A nanobody against a Streptomyces LuxR-type regulator

The binder covered a surface of the LuxR C-terminal-related transcriptional regulator from Streptomyces made up of an extended N-terminal loop, a leucine-rich patch beside it, and a rim of arginines. No experimental measurements went into this work, and both the structures and the effects on binding are computational predictions.

Target sequence: MSRPGGRLTAHQLDLLRRFAAGETIQQIAVRDRVAASNVGKTAARLRARLGAKSLPHAVDIGHRLGLLGDER

Starting nanobody (VHH): QVQLQESGGGLVQAGGSLRLSCTASGRTFSLYHMGWFRQAPGKEREFVATVYRKSGSTDYADSVKGRFTISRDNAKNTVYLQMNSLKPEDTAVYYCAAVSPADPGSPEFSLYWGQGTQVTVSS

The predicted pose of the binder on its target:
Amino acid sequence: MSRPGGRLTAHQLDLLRRFAAGETIQQIAVRDRVAASNVGKTAARLRARLGAKSLPHAVDIGHRLGLLGDER
Amino acid sequence: QVQLQESGGGLVQAGGSLRLSCTASGRTFSLYHMGWFRQAPGKEREFVATVYRKSGSTDYADSVKGRFTISRDNAKNTVYLQMNSLKPEDTAVYYCAAVSPADPGSPEFSLYWGQGTQVTVSS
């Protein structure tokens, strides 16, 4: 397996937190007035950096690594 | 840039113990949340344990609570996973992970993964 990881941009972290809050790609696309395909591409890059195979998996990794905004 | 190197993997009988180490090439190790994940063949990477940078508090997957202990030694830039009462189900590649702010005050993070160390628990 290649090494995932790298810089998680502010936009990627925002998306991760919105997915954790239960927003879907379609909802984000509507609210942000962007194409759903663009949100999907950003979500795919986010998943790759986290080493995740799905958005729920990405959310779990983000939660466990303290990326979802909570200081610990 | 941070590099993570895991060590301590190997073959062990069920019921046995193993201690994994992960050394970070970092200057301010105390700034990192450190964690262990594992991946068995055909499965997605699974959370095992995290130790958080500020409080030193820990979190564990339910499947390992009471058997595994994560700890850190900031002076040695090292995080450990003590694995006791090992089961065949614990067989996996174990990956070290580290998260830090990308820069002081930055809302962005840098995430680092190690290359992994194989743990095999024979029945």
């Amino acid at each position: 397996m290649s090494r995932p990881g790298g810089r998680l941009t502010a936009h990627q972290l925002d998306l991760l937190r919105r997915f954790a809050a239960g927003e879907t790609i379609q909802q984000i696309a509507v609210r942000d007035r962007v194409a759903a395909s663009n949100v999907g591409k950003t979500a795919a890059r986010l998943r790759a950096r986290l080493g995740a195979k799905s958005l729920p998996h990405a959310v779990d990794i983000g939660h466990r690594l303290g990326l979802l905004g909570d200081e610990r | 840039q941070v590099q993570l190197q895991e060590s301590g993997g190997g073959l062990v009988q069920a019921g046995g113990s193993l201690r994994l180490s992960c050394t970070a090439s970092g200057r301010t190790f105390s700034l990192y949340h450190m964690g262990w994940f594992r991946q068995a063949p055909g499965k997605e990477r699974e959370f095992v344990a995290t130790v958080y940078r500020k409080s030193g508090s820990t979190d564990y997957a339910d499947s390992v609570k009471g058997r595994f202990t994560i700890s850190r030694d900031n002076a040695k830039n090292t995080v450990y996973l003590q694995m006791n009462s090992l089961k065949p189900e614990d067989t996996a590649v174990y990956y070290c992970a580290a998260v830090s702010p990308a820069d002081p005050g930055s809302p962005e993070f840098s995430l680092y993964w190690g290359q992994g160390t194989q743990v095999t628990v024979s029945s």

Residues are numbered sequentially along each chain, without an antibody numbering scheme. At the start, the binder's CDR3 ran along the target's loop from Gly5 to Ala10, while its framework lay against target His57, Ile61 and Leu65. CDR2 reached target Arg64 and the C-terminal tail. Every swap below was made in the binder. Each mutant was built from, and compared with, the reference: the best design up to that point.

Mutant 1 carried T50I and S55R, both in CDR2. Thr50 had hydrogen-bonded to the backbone of target Arg64, and Ser55 had only grazed target Arg72. The pair was predicted to be harmless but no help, and the reference stayed. Ile50, which has no hydroxyl, gave up the hydrogen bond and rested on target Leu65, while Arg55 remained at the margin. The polar contact and its nonpolar replacement may have been of similar worth.

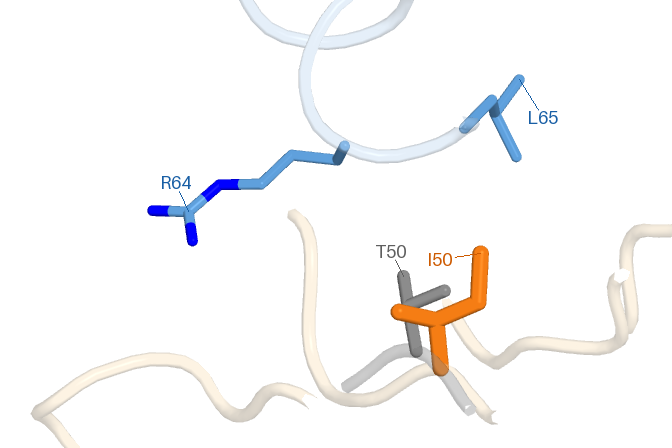
T50I beside target Arg64 and Leu65, with the old side chain in gray, the new one in orange and the target's residues in blue. Dashes in these pictures mark polar contacts in a single prediction; the discussion ignores those that don't recur across predictions.

Mutant 2 combined E108V, F109L and L111K in CDR3. Glu108 had formed a salt bridge with target Arg7 and a hydrogen bond to the backbone of Ala10. Phe109 had paired backbones with target Leu8 and lain against Leu13 and Leu67, and Leu111 had done likewise with Gly6 while touching Gly5, Leu8 and Leu50. Computed binding went down sharply, and the swaps were dropped. No reliable pose emerged, so the new contacts were unknown. Removing an acid near an arginine and putting a charge among leucines were both plausible causes.

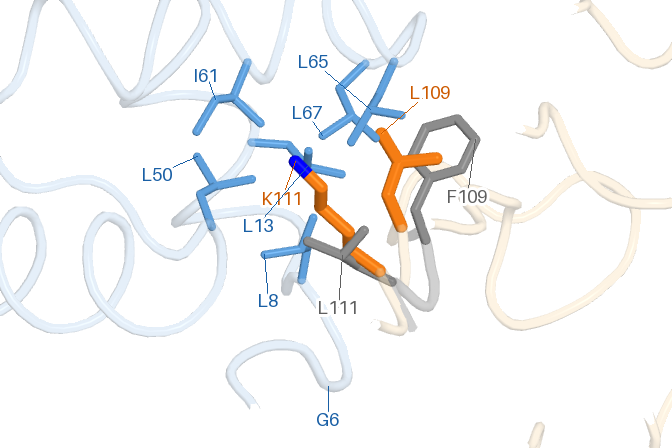
F109L and L111K, laid onto the earlier design's pose, with target Gly6, Leu8, Leu13, Leu50 and Leu67.

Mutant 3 paired D103F with F109L. In CDR3, Asp103 had made a salt bridge with target Arg7, and Phe109 had sat against target Leu13 and Leu67. The result was a large predicted loss, leaving the reference unchanged. Phe103 found no stable partner. Leu109 kept the leucine contacts but lacked the backbone bond to target Leu8, and the binder's Glu108 let go of target Ala10. This stretch of CDR3 appeared to have loosened, though neither swap could be blamed alone.

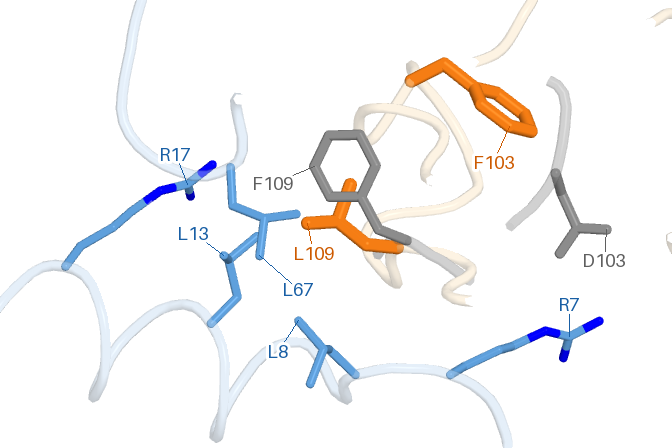
F109L and D103F near target Arg7, Leu8, Leu13 and Leu67.

Mutant 4 introduced Y32R in CDR1 and E108D in CDR3. Tyr32 had made no lasting contact, whereas Glu108 had engaged target Arg7, Thr9 and Ala10. This mutant was superior by the score and became the reference. Asp108 kept the salt bridge and the bond to the Ala10 backbone, and the binder's Pro107 now met target Ala10. Arg32 stayed off the target, and backbone bonds to target Arg3 and Arg72 disappeared. The shorter acid may have drawn the loop closer, but a contribution from Arg32 could not be excluded.

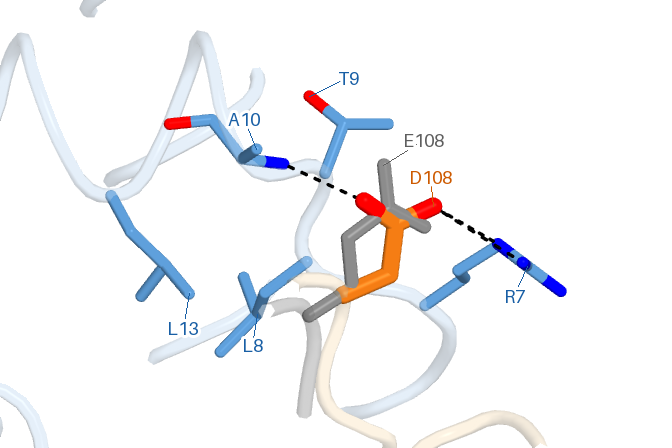
E108D with target Arg7, Thr9 and Ala10.

Mutant 5 brought together D59E, F109Q and S110G. Asp59 in CDR2 had been salt-bridged to target Arg64. In CDR3, Phe109 had covered target Leu13 and Leu67, and Ser110 had brushed Gly6 and Arg7. It scored far below the reference and was discarded. The complex could not be modelled with confidence. Polar glutamine probably suited the leucine patch poorly, and glycine may have made the backbone too flexible, but the longer acid at 59 could also have mattered.

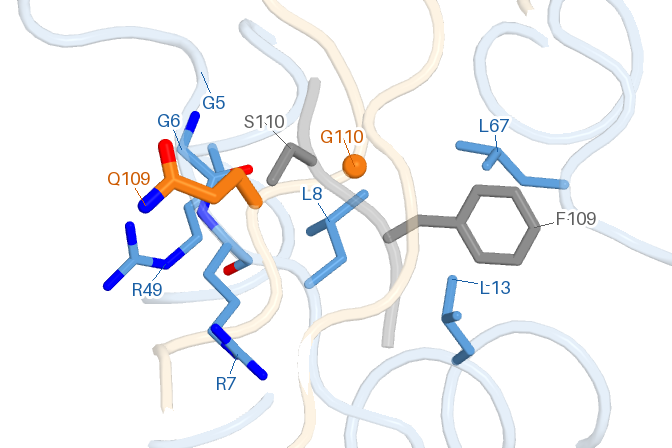
F109Q and S110G, laid onto the earlier design's pose, with target Gly6, Arg7, Leu8, Leu13 and Leu67.

Mutant 6 had Y52F, S55R and D108S. In the reference, Tyr52 had leaned on target Arg72, Ser55 had bonded to that residue's backbone, and Asp108 had held target Arg7, Thr9 and Ala10. Together the swaps were predicted to be harmful, and none was kept. Both CDR2 positions lost steady contact. Ser108 hydrogen-bonded to target Arg7 and touched Thr9, but offered neither the salt bridge nor the bond to Ala10. The loss could have come from either loop.

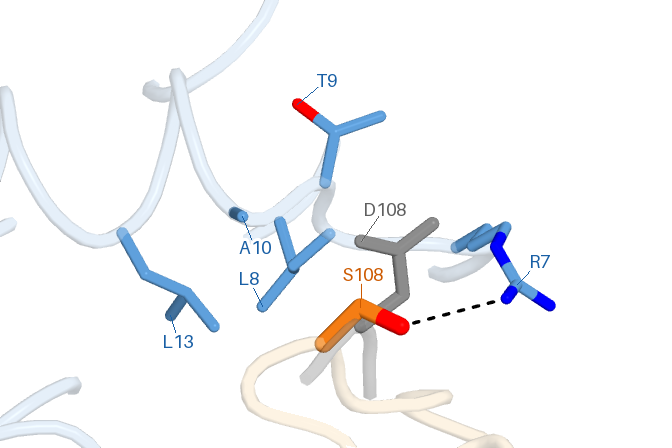
D108S with target Arg7, Thr9 and Ala10.

Mutant 7 combined H33K in CDR1 with F109L. His33 had rested on target Leu65 and Gly66, and Phe109 on target Leu13 and Leu67. Computed binding went up, and this became the reference. Lys33 still touched target Leu65 and added a hydrogen bond to the backbone of Arg64, near a helix end where free carbonyls tend to welcome a positive group. Leu109 kept the phenylalanine's contacts, this time including the backbone bond to target Leu8, and the binder's Leu111 reached target Leu65. The credit could not be divided, but leucine at 109 seemed unlikely to have been the sole fault in mutants 2 and 3.

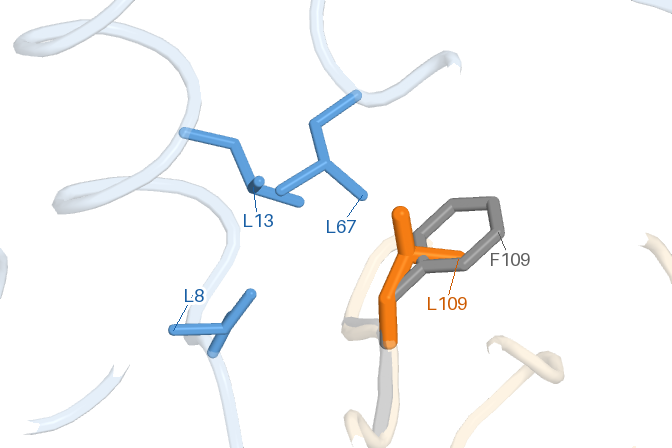
F109L against target Leu8, Leu13 and Leu67.

Mutant 8 carried D108L and S110N. Asp108 had supplied polar bonds to target Arg7 and Ala10, while Ser110 had hardly reached target Gly6. The mutant was inferior by the score and was set aside. Leu108 lay against target Arg7, Thr9 and Ala10 without bonding to them, and Asn110 stayed peripheral. The binder's Pro107 also left target Ala10, and its Leu111 left target Leu8. Nonpolar contact at 108 was apparently a poor substitute for a carboxylate.

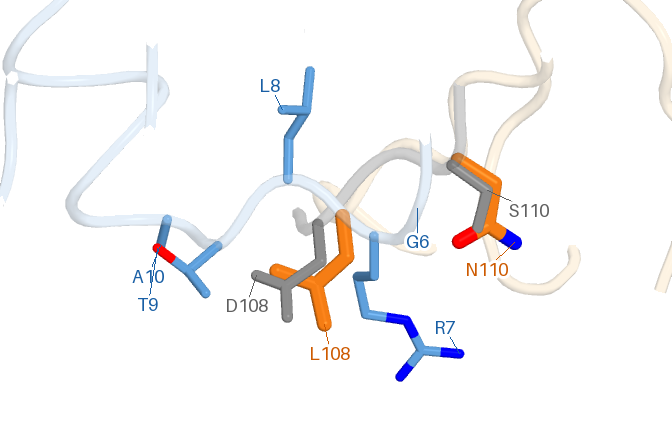
D108L and S110N along target Gly6, Arg7, Thr9 and Ala10.

Mutant 9 paired V99F with L109A in CDR3. Val99 had touched target Leu65 and Leu67, and Leu109 had touched target Leu13 and Leu67. A large predicted loss followed, so the reference stood. Ala109 retained the backbone bond to target Leu8 but was too short to reach the other leucines. Phe99 touched only target Leu67, and the binder's Ala102 and Asp103 lost target Arg7. The hydrophobic patch was probably underfilled at one position and perhaps crowded at the other.

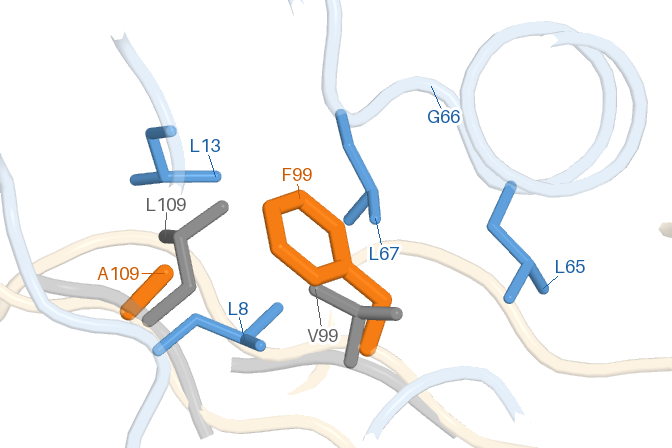
L109A and V99F among target Leu8, Leu13, Leu65 and Leu67.

Mutant 10 contained K33R, K54S and D108E. Lys33 had bonded to the backbone of target Arg64, Lys54 in CDR2 had no regular partner by then, and Asp108 had bonded to target Arg7 and Ala10. It scored below the reference and went no further. Arg33 and Glu108 reproduced those bonds, and Ser54 stayed clear of the target. However, the binder's Pro107 lost target Ala10 and its Leu111 lost target Leu8, suggesting that the longer acid held CDR3 less snugly.

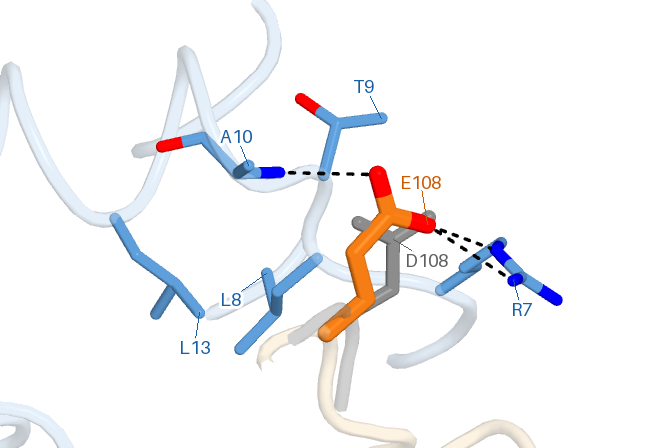
D108E next to target Arg7, Leu8, Thr9 and Ala10.

Mutant 11 joined K33R and D108E to P107G. Lys33 and Asp108 had the partners just described, and Pro107 had sat on target Ala10. Computed binding went down, and the reference was retained. Arg33 and Glu108 preserved the polar bonds, but Gly107 made only a glancing contact with target Leu13. Losing proline's ring and stiffness may have cost something, although the two swaps shared with mutant 10 might have been enough.

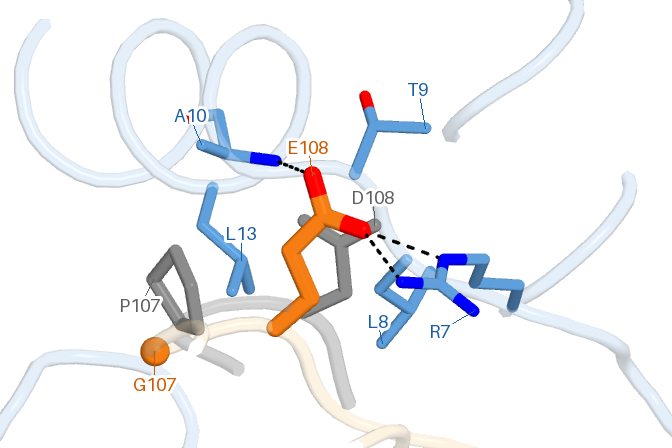
D108E and P107G near target Arg7, Thr9, Ala10 and Leu13.

Mutant 12 made G105S, D108E and L109Y in CDR3. Gly105 had no consistent contact, Asp108 had gripped target Arg7 and Ala10, and Leu109 had lain on target Leu13 and Leu67. The set was predicted to be harmful and was not adopted. Ser105 remained free, Glu108 kept the polar bonds, and Tyr109 kept the leucine contacts while adding a hydrogen bond to target Glu71. The binder's Ala102 and Pro107 lost target Arg7 and Ala10, respectively. As in mutant 10, glutamate at 108 coincided with a loss of proline contact, which the extra bond apparently did not offset.

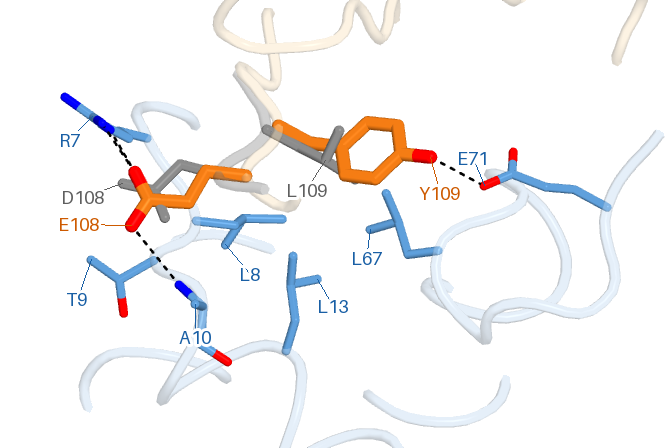
L109Y and D108E with target Arg7, Ala10, Leu13, Leu67 and Glu71.

Mutant 13 combined R32W and Y52G. Arg32 had not held on to the target, while Tyr52 had lain against target Arg72. Computed binding was essentially unchanged, and so was the choice of reference. Trp32 spread over target Gly66, Glu71 and Arg72, Gly52 made no steady contact, and the binder's Lys33 lost its bond to target Arg64. Either these changes cancelled, or contact with the target's tail counted for little.

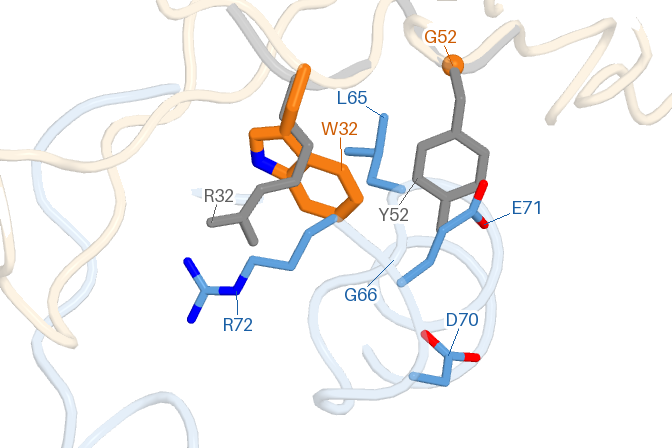
R32W and Y52G near target Gly66, Glu71 and Arg72.

Mutant 14 carried Y52V, S110D and L111I. Tyr52 had touched target Arg72, and Ser110 had skimmed target Gly6. Leu111 had paired backbones with that glycine and contacted target Gly5, Leu8, Leu50 and Leu65. The outcome was a predicted gain, making this the reference. Asp110 formed a salt bridge with target Arg7, while the binder's Asp103 and Asp108 gave up theirs. Ile111 kept the backbone bond and settled against target Leu8, Leu50 and Leu67, and Val52 had no stable contact. In the binder's framework, Trp113 gained target Leu50 and Ile61, and Gln115 met target Arg3. A better-placed acid and fuller hydrophobic packing were both plausible reasons, though neither was tested alone.

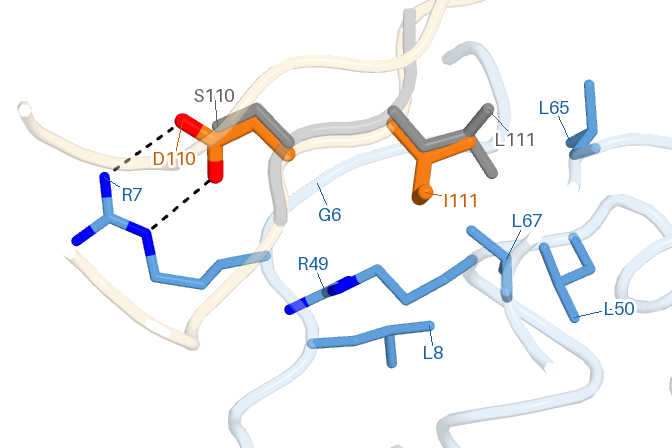
L111I and S110D with target Gly6, Arg7, Leu8, Leu50 and Leu67.

Mutant 15 introduced P107I, D108G and L109M. Pro107 had rested on target Ala10, and Asp108 had touched target Arg7 and Thr9 while bonding to the Ala10 backbone. Leu109 had paired with target Leu8 and contacted Leu13. The mutant proved inferior by the score and was not carried forward. Ile107 and Met109 kept their predecessors' contacts, with methionine also reaching target Leu67, and the binder's Asp103 regained its salt bridge to target Arg7. Gly108, however, made only faint contacts. The missing bond to Ala10 and a more flexible loop may have outweighed the additions.

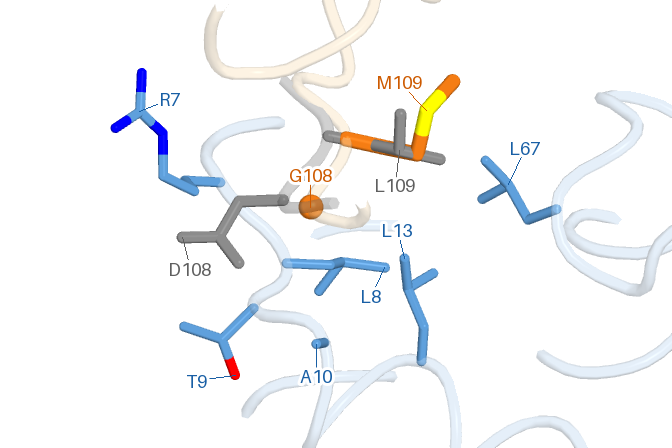
L109M and D108G with target Arg7, Leu8, Ala10, Leu13 and Leu67.

Mutant 16 paired D108Y with L109I. Asp108 had bonded to the backbone of target Ala10, and Leu109 had met target Leu8 and Leu13. It scored below the reference, which stayed in place. Tyr108 lay on target Arg7 and Thr9 without the Ala10 bond. Ile109 matched leucine's contacts, but the binder's Val99 and Ile111 both lost target Leu67. The absent carboxylate was a likely cause, and isoleucine's branching may also have disturbed the neighbouring packing.

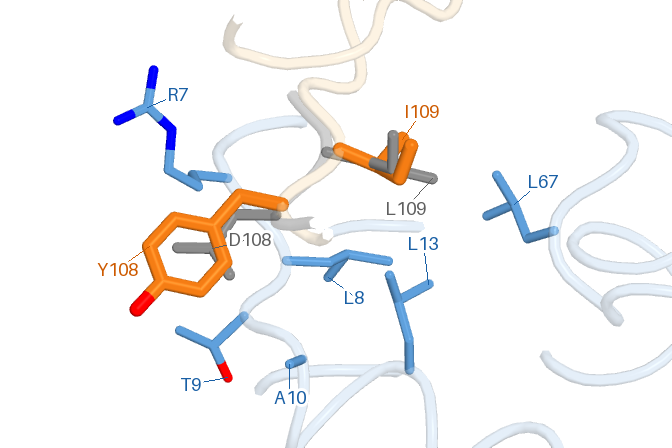
L109I and D108Y with target Arg7, Thr9, Ala10, Leu13 and Leu67.

The best design overall was mutant 14, which carried Y32R, H33K, Y52V, E108D, F109L, S110D and L111I. It scored far above the starting nanobody, and its interface was predicted with confidence.

Final sequence: QVQLQESGGGLVQAGGSLRLSCTASGRTFSLRKMGWFRQAPGKEREFVATVVRKSGSTDYADSVKGRFTISRDNAKNTVYLQMNSLKPEDTAVYYCAAVSPADPGSPDLDIYWGQGTQVTVSS

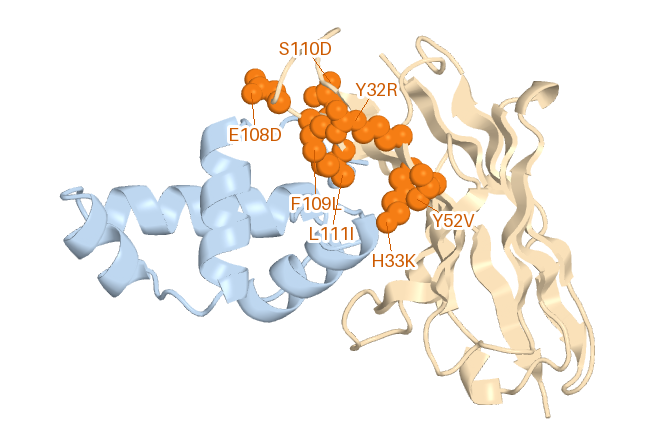
The whole final complex, with the target in pale blue, the binder in pale orange and the side chains that differ from the start as orange spheres.

For this target, the predictions favored a CDR3 that paired its backbone with target Gly6 and Leu8 and alternated acidic with hydrophobic side chains. Binder position 108 did best as aspartate, bonded to the backbone of target Ala10, with Pro107 packed alongside. Every mutant that replaced this aspartate, even with glutamate, scored lower, although each carried other swaps too. Target Arg7 was best matched by a nearby acid, finally Asp110. The hydrophobic patch suited leucine at binder position 109, isoleucine or leucine at 111 and valine at 99, backed by the framework's Phe37 and Trp113. At the edge, the binder's Lys33 bonded to the backbone of target Arg64, and its Asp59 paired with target Arg64 and Arg72. An aromatic ring at 52 appeared dispensable.

With the caution that swaps were always tested in groups, the predictions argued against polar or very small side chains at 109, a positive charge at 111, bulky aromatics at 99 or 103, and the loss of the short acid at 108.